The binder covers an exposed strand of its target, along with a lysine-bearing helix on one side and a partly aromatic patch on the other. That target is 2-amino-4-hydroxy-6-hydroxymethyldihydropteridine pyrophosphokinase, a folate-pathway enzyme, from an unclassified member of the Verrucomicrobiota. All structures and binding effects here are computed, not measured, and may be mistaken.

Target sequence: MPIGIALGSNLGESKMILKKSIEELLTIHNGAPETFLRSSFYKTAPLDCPLGSPPFLNAAIQLETQLSPYEVLVFLQAMELQAGRPNKRDFHAPRTLDLDLLYYNSITIVSPQLVLPHPRIQHRFFVLKPLVDINPDLILPGWEKTAASYLELLETTDI

Starting binder, a 64-residue miniprotein: RPRYYRNYPPPPHPNARLKREPRRVRRGGRLVPILEVTWAWTDEDGEPMEQIVFIDEHGRRIAL

This is the structural model for those sequences.
Amino acid sequence: MPIGIALGSNLGESKMILKKSIEELLTIHNGAPETFLRSSFYKTAPLDCPLGSPPFLNAAIQLETQLSPYEVLVFLQAMELQAGRPNKRDFHAPRTLDLDLLYYNSITIVSPQLVLPHPRIQHRFFVLKPLVDINPDLILPGWEKTAASYLELLETTDI
Amino acid sequence: RPRYYRNYPPPPHPNARLKREPRRVRRGGRLVPILEVTWAWTDEDGEPMEQIVFIDEHGRRIAL
């Protein structure tokens, strides 16, 4: 079953964190190597943060899995916990890895624990841009347009 | 006639390539011109990297 995952990190070792996360996600890939799809890493400088704030780094992947949607959710949550787990002696260590399950094949789920497709994909540049790297023609349940078209239509934050 | 000032960050890497793409984005029900500025490079480990900045018609950096 093809699944899409968004990855984000905003701490100084964010590139290493995302690379390790992708390697770990490759361990649950159950398909041909060419069906493990990954985007570029997208670096975004904070607009209104103090000097020296680490940039956000974003990516997306698609992989094939036989895990159920909730088994994938548990796997992602475990990865987040390991990467972002507080340690008093490692207070300065990277604390944030955000992994979001974006879609699971063509299924729809609406539950307190999991909503698929993820409800905010169409409104987030840092999610849409990496997804377009992977599949510009992607159309998820409930969409009227492709990922590429939604990226073109993306609205800015109101001022 | 260009409305975009060159107010974008310096190259994030010695080999970064610059692409500038005029776009129109929706703001408050109106289509507003912006410039999408992309730096693209390959890091020391061979990973493809991009940095993207948006600039409004007044030359200010904005968020999408």

The binder's third strand pairs with the target's strand through backbone hydrogen bonds to Phe41 and Lys43. Each candidate makes one or more swaps in the running best, initially this starting design, and is compared with it.

## Candidate 1: position 43

With p.Asp43Phe, predicted affinity decreases. Asp43, on the binder's second strand, forms salt bridges with target Lys15 and Lys19. A neutral ring cannot replace those charge pairs, which may be why the variant finds no reliable binding position.

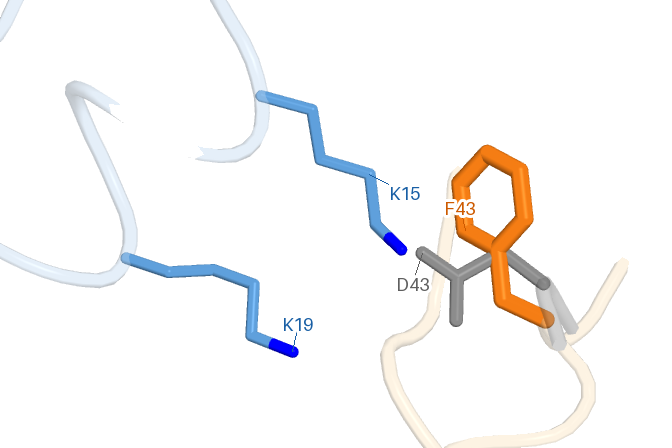
The p.Asp43Phe swap beside target Lys15 and Lys19, with the old side chain gray, the new one orange and target residues blue. These views use one predicted model apiece and draw its polar contacts as dashes; the text counts only contacts that most of the models share.

## Candidate 2: positions 26 and 48

Combining p.Arg26Asn and p.Pro48Val leaves the prediction about level. Arg26, on the first strand, only grazes the target, whereas Asn26 makes a backbone hydrogen bond with target Thr156 and rests against Asp158. Val48 keeps the proline's backbone bond to target Phe41 but loses its contact with Ser40. Gains and losses may cancel, and neither swap is kept.

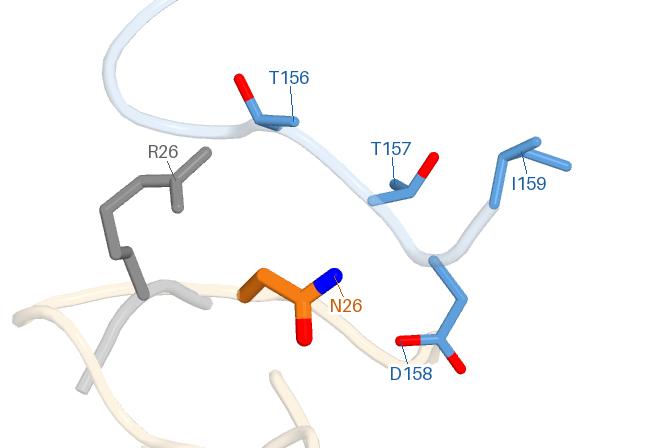
The p.Arg26Asn swap near target Thr156 and Asp158, with the old binder superimposed on the new pose.

## Candidate 3: position 36

The p.Glu36Asp candidate scores below the running best. Glu36, on the second strand, only brushes target Lys129, and the shorter acid yields no dependable model of the complex. So faint a contact does not explain the drop.

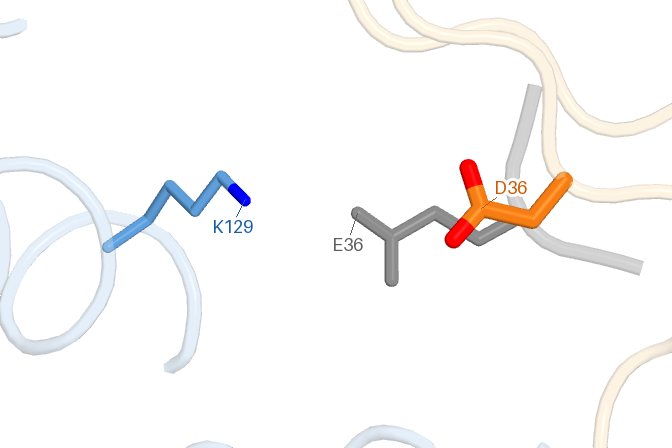
The p.Glu36Asp swap near target Lys129.

## Candidate 4: positions 45 and 62

Together, p.Asp45Tyr and p.Ile62Val are predicted to bind worse. Both lie in binder loops, where Asp45 pairs with target Lys19 and Ile62 skims target Leu47. The variant's placement is uncertain. Losing the salt bridge is the likelier cause, though neither swap is tested alone.

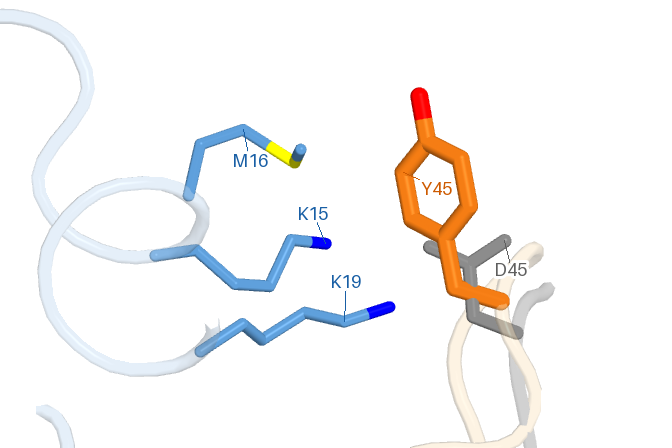
The p.Asp45Tyr swap near target Lys15, Met16 and Lys19.

## Candidate 5: position 47

For p.Glu47Pro, the predicted effect is negative. Glu47, on the third strand, lies against target Lys19 and Phe41 and forms a salt bridge with Arg38. Proline removes the charge and constrains the backbone, and either change could explain why no convincing complex emerges.

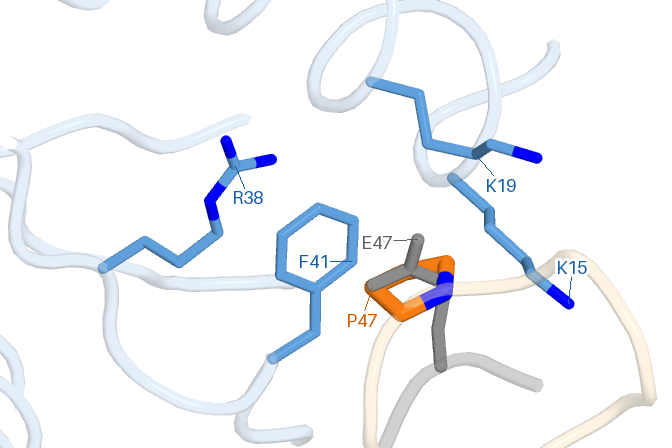
The p.Glu47Pro swap amid target Lys15, Lys19, Arg38 and Phe41.

## Candidate 6: positions 23, 43, 50 and 64

The set p.Arg23Val, p.Asp43Asn, p.Glu50Asp and p.Leu64Ile comes out behind in the prediction. In the running best, Arg23 has no lasting contact, Asp43 pairs with the helix lysines, Glu50 bonds to the target's strand, and Leu64 touches target Phe125. The variant cannot be placed reliably. Neutralizing position 43 is one suspect, but the effects cannot be separated.

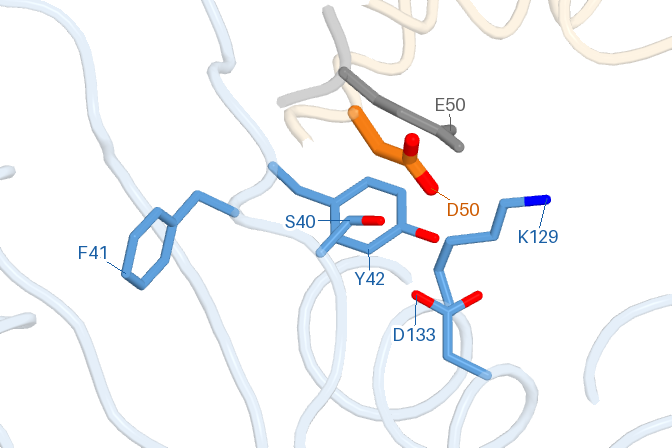
The p.Glu50Asp swap near target Phe41, Tyr42 and Lys129, with the variant superimposed on the earlier design's pose.

## Candidate 7: position 54

Predicted affinity falls with p.Phe54Tyr. Phe54, on the third strand, sits against target Phe125. The added hydroxyl may be unwelcome in this nonpolar contact, although there is no trustworthy model of the variant to confirm it.

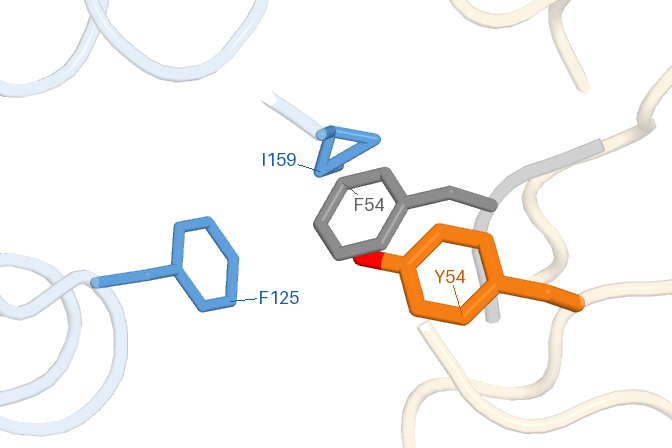
The p.Phe54Tyr swap near target Phe125 and Ile159.

## Candidate 8: positions 44 and 63

A candidate carrying p.Glu44Val and p.Ala63Phe scores below the running best. The swaps remove a loop acid paired with target Lys15 and put a large ring where alanine just reaches target Leu47. No clear binding position results, and either lost charge or added bulk could be responsible.

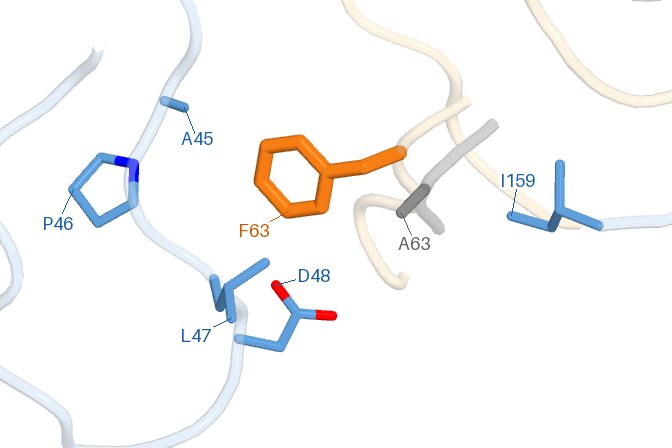
The p.Ala63Phe swap near target Ala45, Pro46 and Leu47.

## Candidate 9: positions 51 and 52

The predicted effect of p.Gln51Met with p.Ile52Leu is negative. On the third strand, Gln51 rests on target Lys43, while Ile52 nestles among target Tyr42, Phe125 and Lys129. The variant's fit is unresolved. Isoleucine's branching may suit this strand and hollow better, but the loss of glutamine could also matter.

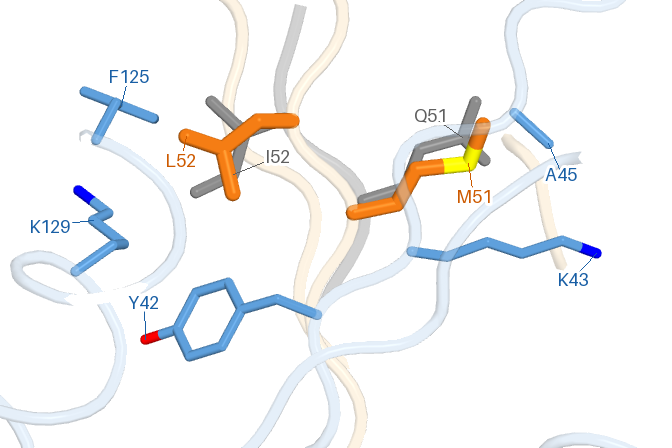
The p.Gln51Met and p.Ile52Leu swaps near target Tyr42, Lys43, Phe125 and Lys129.

## Candidate 10: position 47

With p.Glu47Asp, predicted affinity increases greatly. Glutamate forms its salt bridge with target Arg38, whereas aspartate pairs with Lys15 and Lys19 and keeps the contact with Phe41. The shorter side chain seems to hold its charge in a better place for the lysines. Elsewhere, binder Asp45 gains a salt bridge to target Lys15, Arg24 pairs with target Asp158, and Val53 meets target Ala45. This becomes the running best.

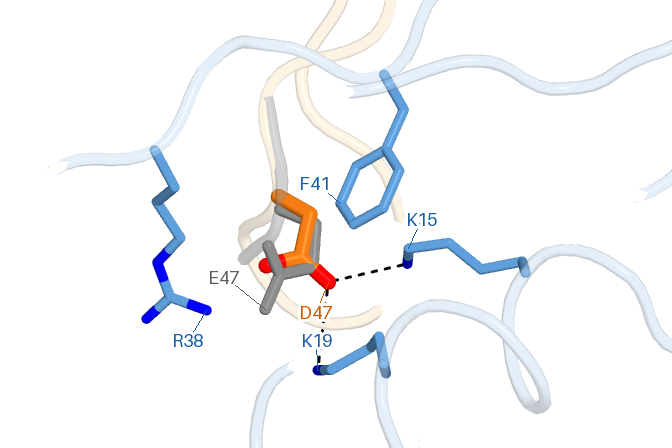
The p.Glu47Asp swap amid target Lys15, Lys19, Arg38 and Phe41.

## Candidate 11: position 63

The p.Ala63Tyr variant is predicted to bind far worse. Unlike the alanine, tyrosine settles against target Ala45, but binder Val53 loses that same partner and Phe54 leaves target Phe125. The binder's Lys19 and Arg20 also approach the like-charged target Lys129. The ring appears to win its contact by shifting the rest of the interface.

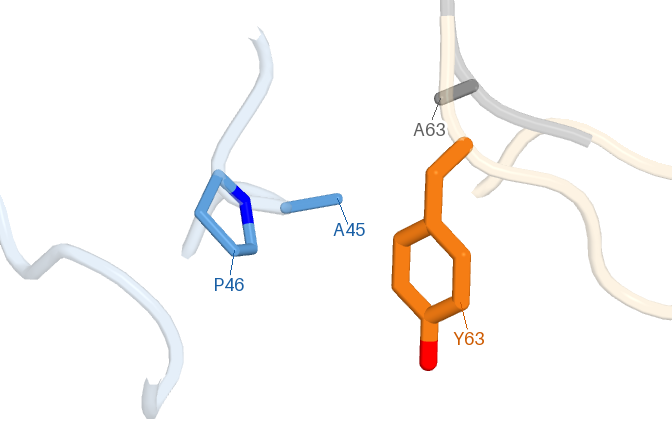
The p.Ala63Tyr swap near target Ala45 and Pro46, with the old binder superimposed on the new pose.

## Candidate 12: positions 21, 32, 47 and 49

Making p.Glu21Tyr, p.Val32Tyr, p.Asp47Glu and p.Met49Arg puts the design far behind in the prediction. Glu21 and Val32 have no persistent target contacts, while Asp47 and Met49 both touch target Lys15 and Phe41. No reliable complex is found, and the changes at the interface are the natural suspects.

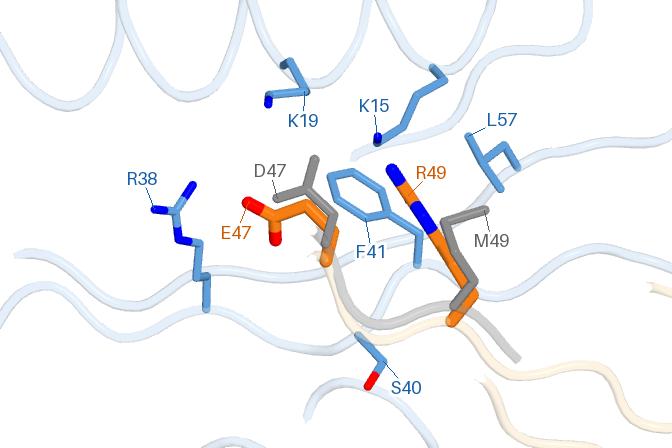
The p.Asp47Glu and p.Met49Arg swaps near target Lys15, Lys19 and Phe41, with the variant superimposed on the earlier design's pose.

## Candidate 13: positions 47 and 49

On their own, p.Asp47Glu and p.Met49Arg score far below the running best. The placement is again uncertain, so the tyrosines are not needed for a large loss. Glutamate undoes the earlier beneficial swap, and arginine may add repulsion where methionine lies against target Lys15.

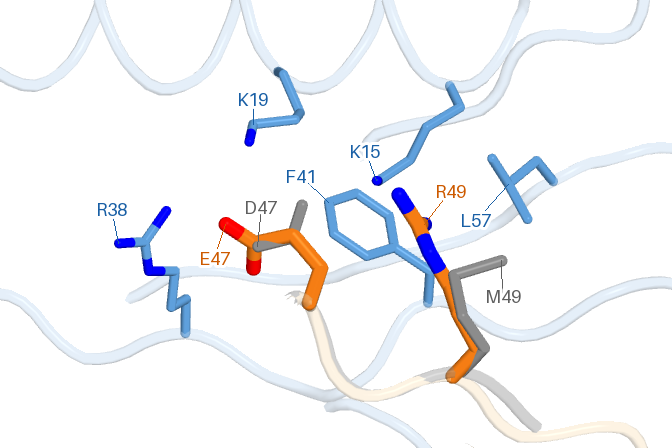
The p.Asp47Glu and p.Met49Arg swaps near target Lys15, Arg38 and Phe41, with the variant superimposed on the earlier design's pose.

## Candidate 14: positions 36 and 47

Predicted affinity decreases with p.Glu36Lys and p.Asp47Glu. Lys36 replaces a like-charge encounter with target Glu155 by a salt bridge. However, Glu47 turns back to target Arg38 and gives up its salt bridges to the lysines, and the neighboring gains that came with Asp47 vanish. That reversal probably outweighs any benefit from Lys36.

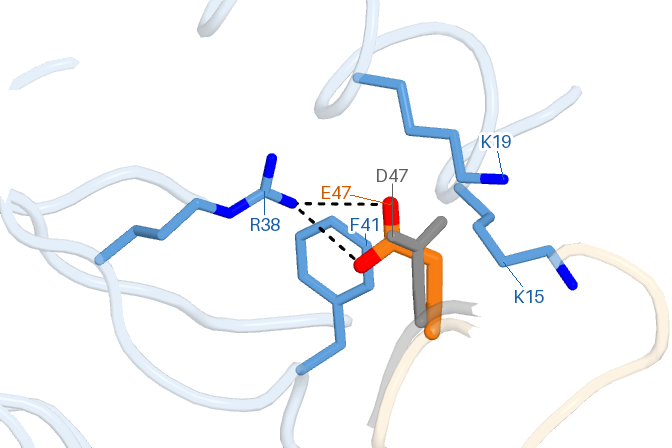
The p.Asp47Glu swap amid target Lys15, Lys19, Arg38 and Phe41.

## Candidate 15: positions 48, 49, 50 and 64

The combination of p.Pro48Arg, p.Met49Phe, p.Glu50Gln and p.Leu64Lys is predicted to bind better. Arg48 adds hydrogen bonds to target Ser40 and the backbone of Arg38. Phe49 keeps methionine's contacts and extends to target Leu57, while Gln50 preserves the strand pairing.

At the binder's tail, where leucine now only grazes target Leu154, Lys64 lies on target Phe125 and bonds to the backbones of Leu154 and Thr157. Arginine and lysine suit such roles because their long arms can carry hydrogen-bond donors to exposed carbonyls. No single swap can be credited, and all four enter the running best.

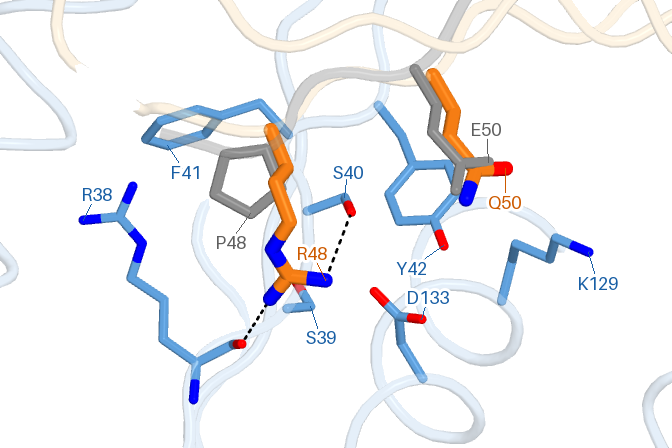
The p.Pro48Arg and p.Glu50Gln swaps near target Arg38, Ser40, Phe41 and Tyr42.

## Candidate 16: positions 8 and 36

With p.Tyr8Pro and p.Glu36Lys, the design comes out ahead in the prediction. Loop position 8 makes no regular target contact with either residue. Lys36 again turns a repulsive pairing with target Glu155 into a salt bridge, this time with Asp47 in place. That is a plausible source of the gain, though the proline may contribute, and both swaps are kept.

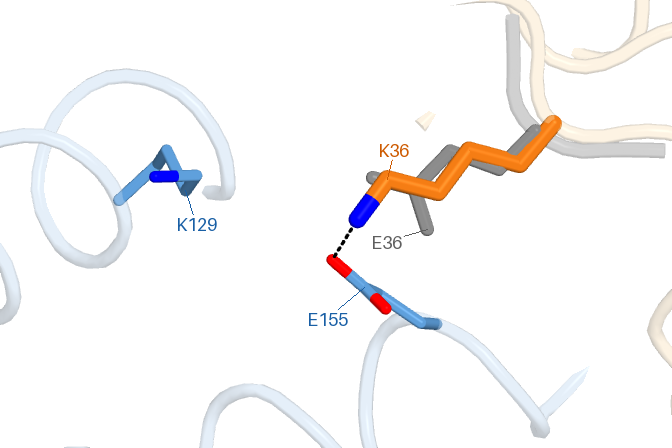
The p.Glu36Lys swap near target Lys129 and Glu155.

## Candidate 17: positions 3 and 20

For p.Arg3Asn with p.Arg20Glu, the predicted effect is positive. Neither position, in the opening loop and first strand respectively, holds a target contact before or after. Binder Arg61 gains a hydrogen bond to the backbone of target Leu47, but the contacts offer little explanation. Lowering the binder's positive charge may help near the target's basic residues. Both swaps are carried forward.

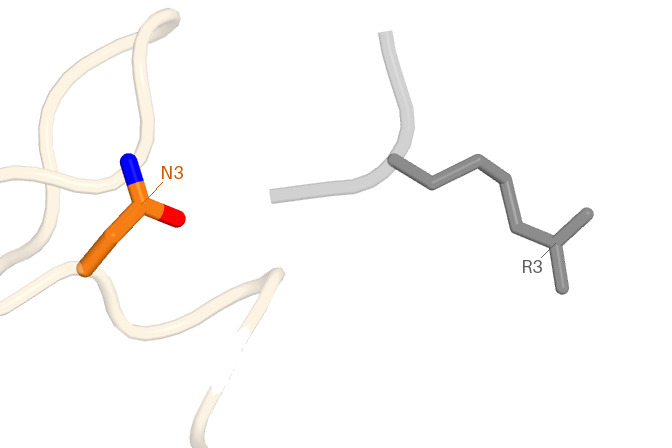
The p.Arg3Asn swap, with the old binder superimposed on the new pose and no target residue close enough to draw.

## What the predictions favor

Candidate 17 is the best design overall, with a confidently modelled interface and predicted binding far better than the start. It carries the swaps from candidates 10, 15, 16 and 17.

Final binder: RPNYYRNPPPPPHPNARLKEEPRRVRRGGRLVPILKVTWAWTDEDGDRFQQIVFIDEHGRRIAK

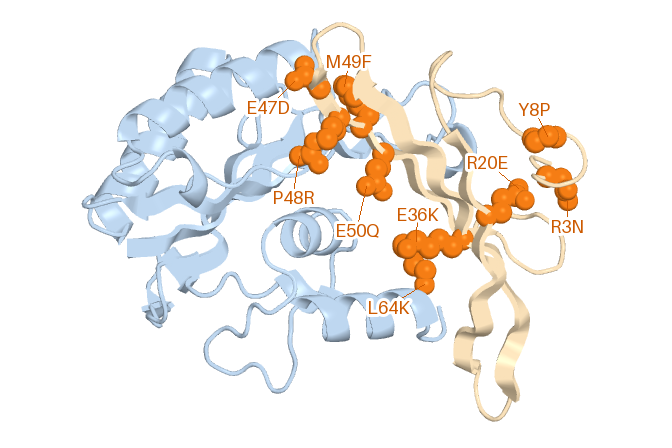
The final complex, with the target pale blue, the binder pale orange and side chains that differ from the start shown as orange spheres.

The predictions favor a binder strand paired with target Phe41 and Lys43, with acids facing target Lys15 and Lys19. The clearest preference is for aspartate at binder position 47, which in the final model also reaches target Arg38, supported by Asp43 and Asp45. Nonpolar contacts come from binder Phe49 against target Phe41 and Leu57, and from Ile52 and Phe54 around target Phe125.

The target's acidic end appears to suit positive side chains, with binder Lys36 meeting Glu155 and Arg27 meeting Asp158. Binder Arg48 and Lys64 add hydrogen bonds to the target's backbone. Arg48, Phe49, Lys36 and Lys64 all arrive alongside other swaps, so their individual value is uncertain.

The predictions argue against glutamate or proline at binder position 47, aspartate at 36, tyrosine at 54 and a bulky ring at 63. More tentatively, they disfavor arginine at 49 and the removal of any acid from positions 43 to 45.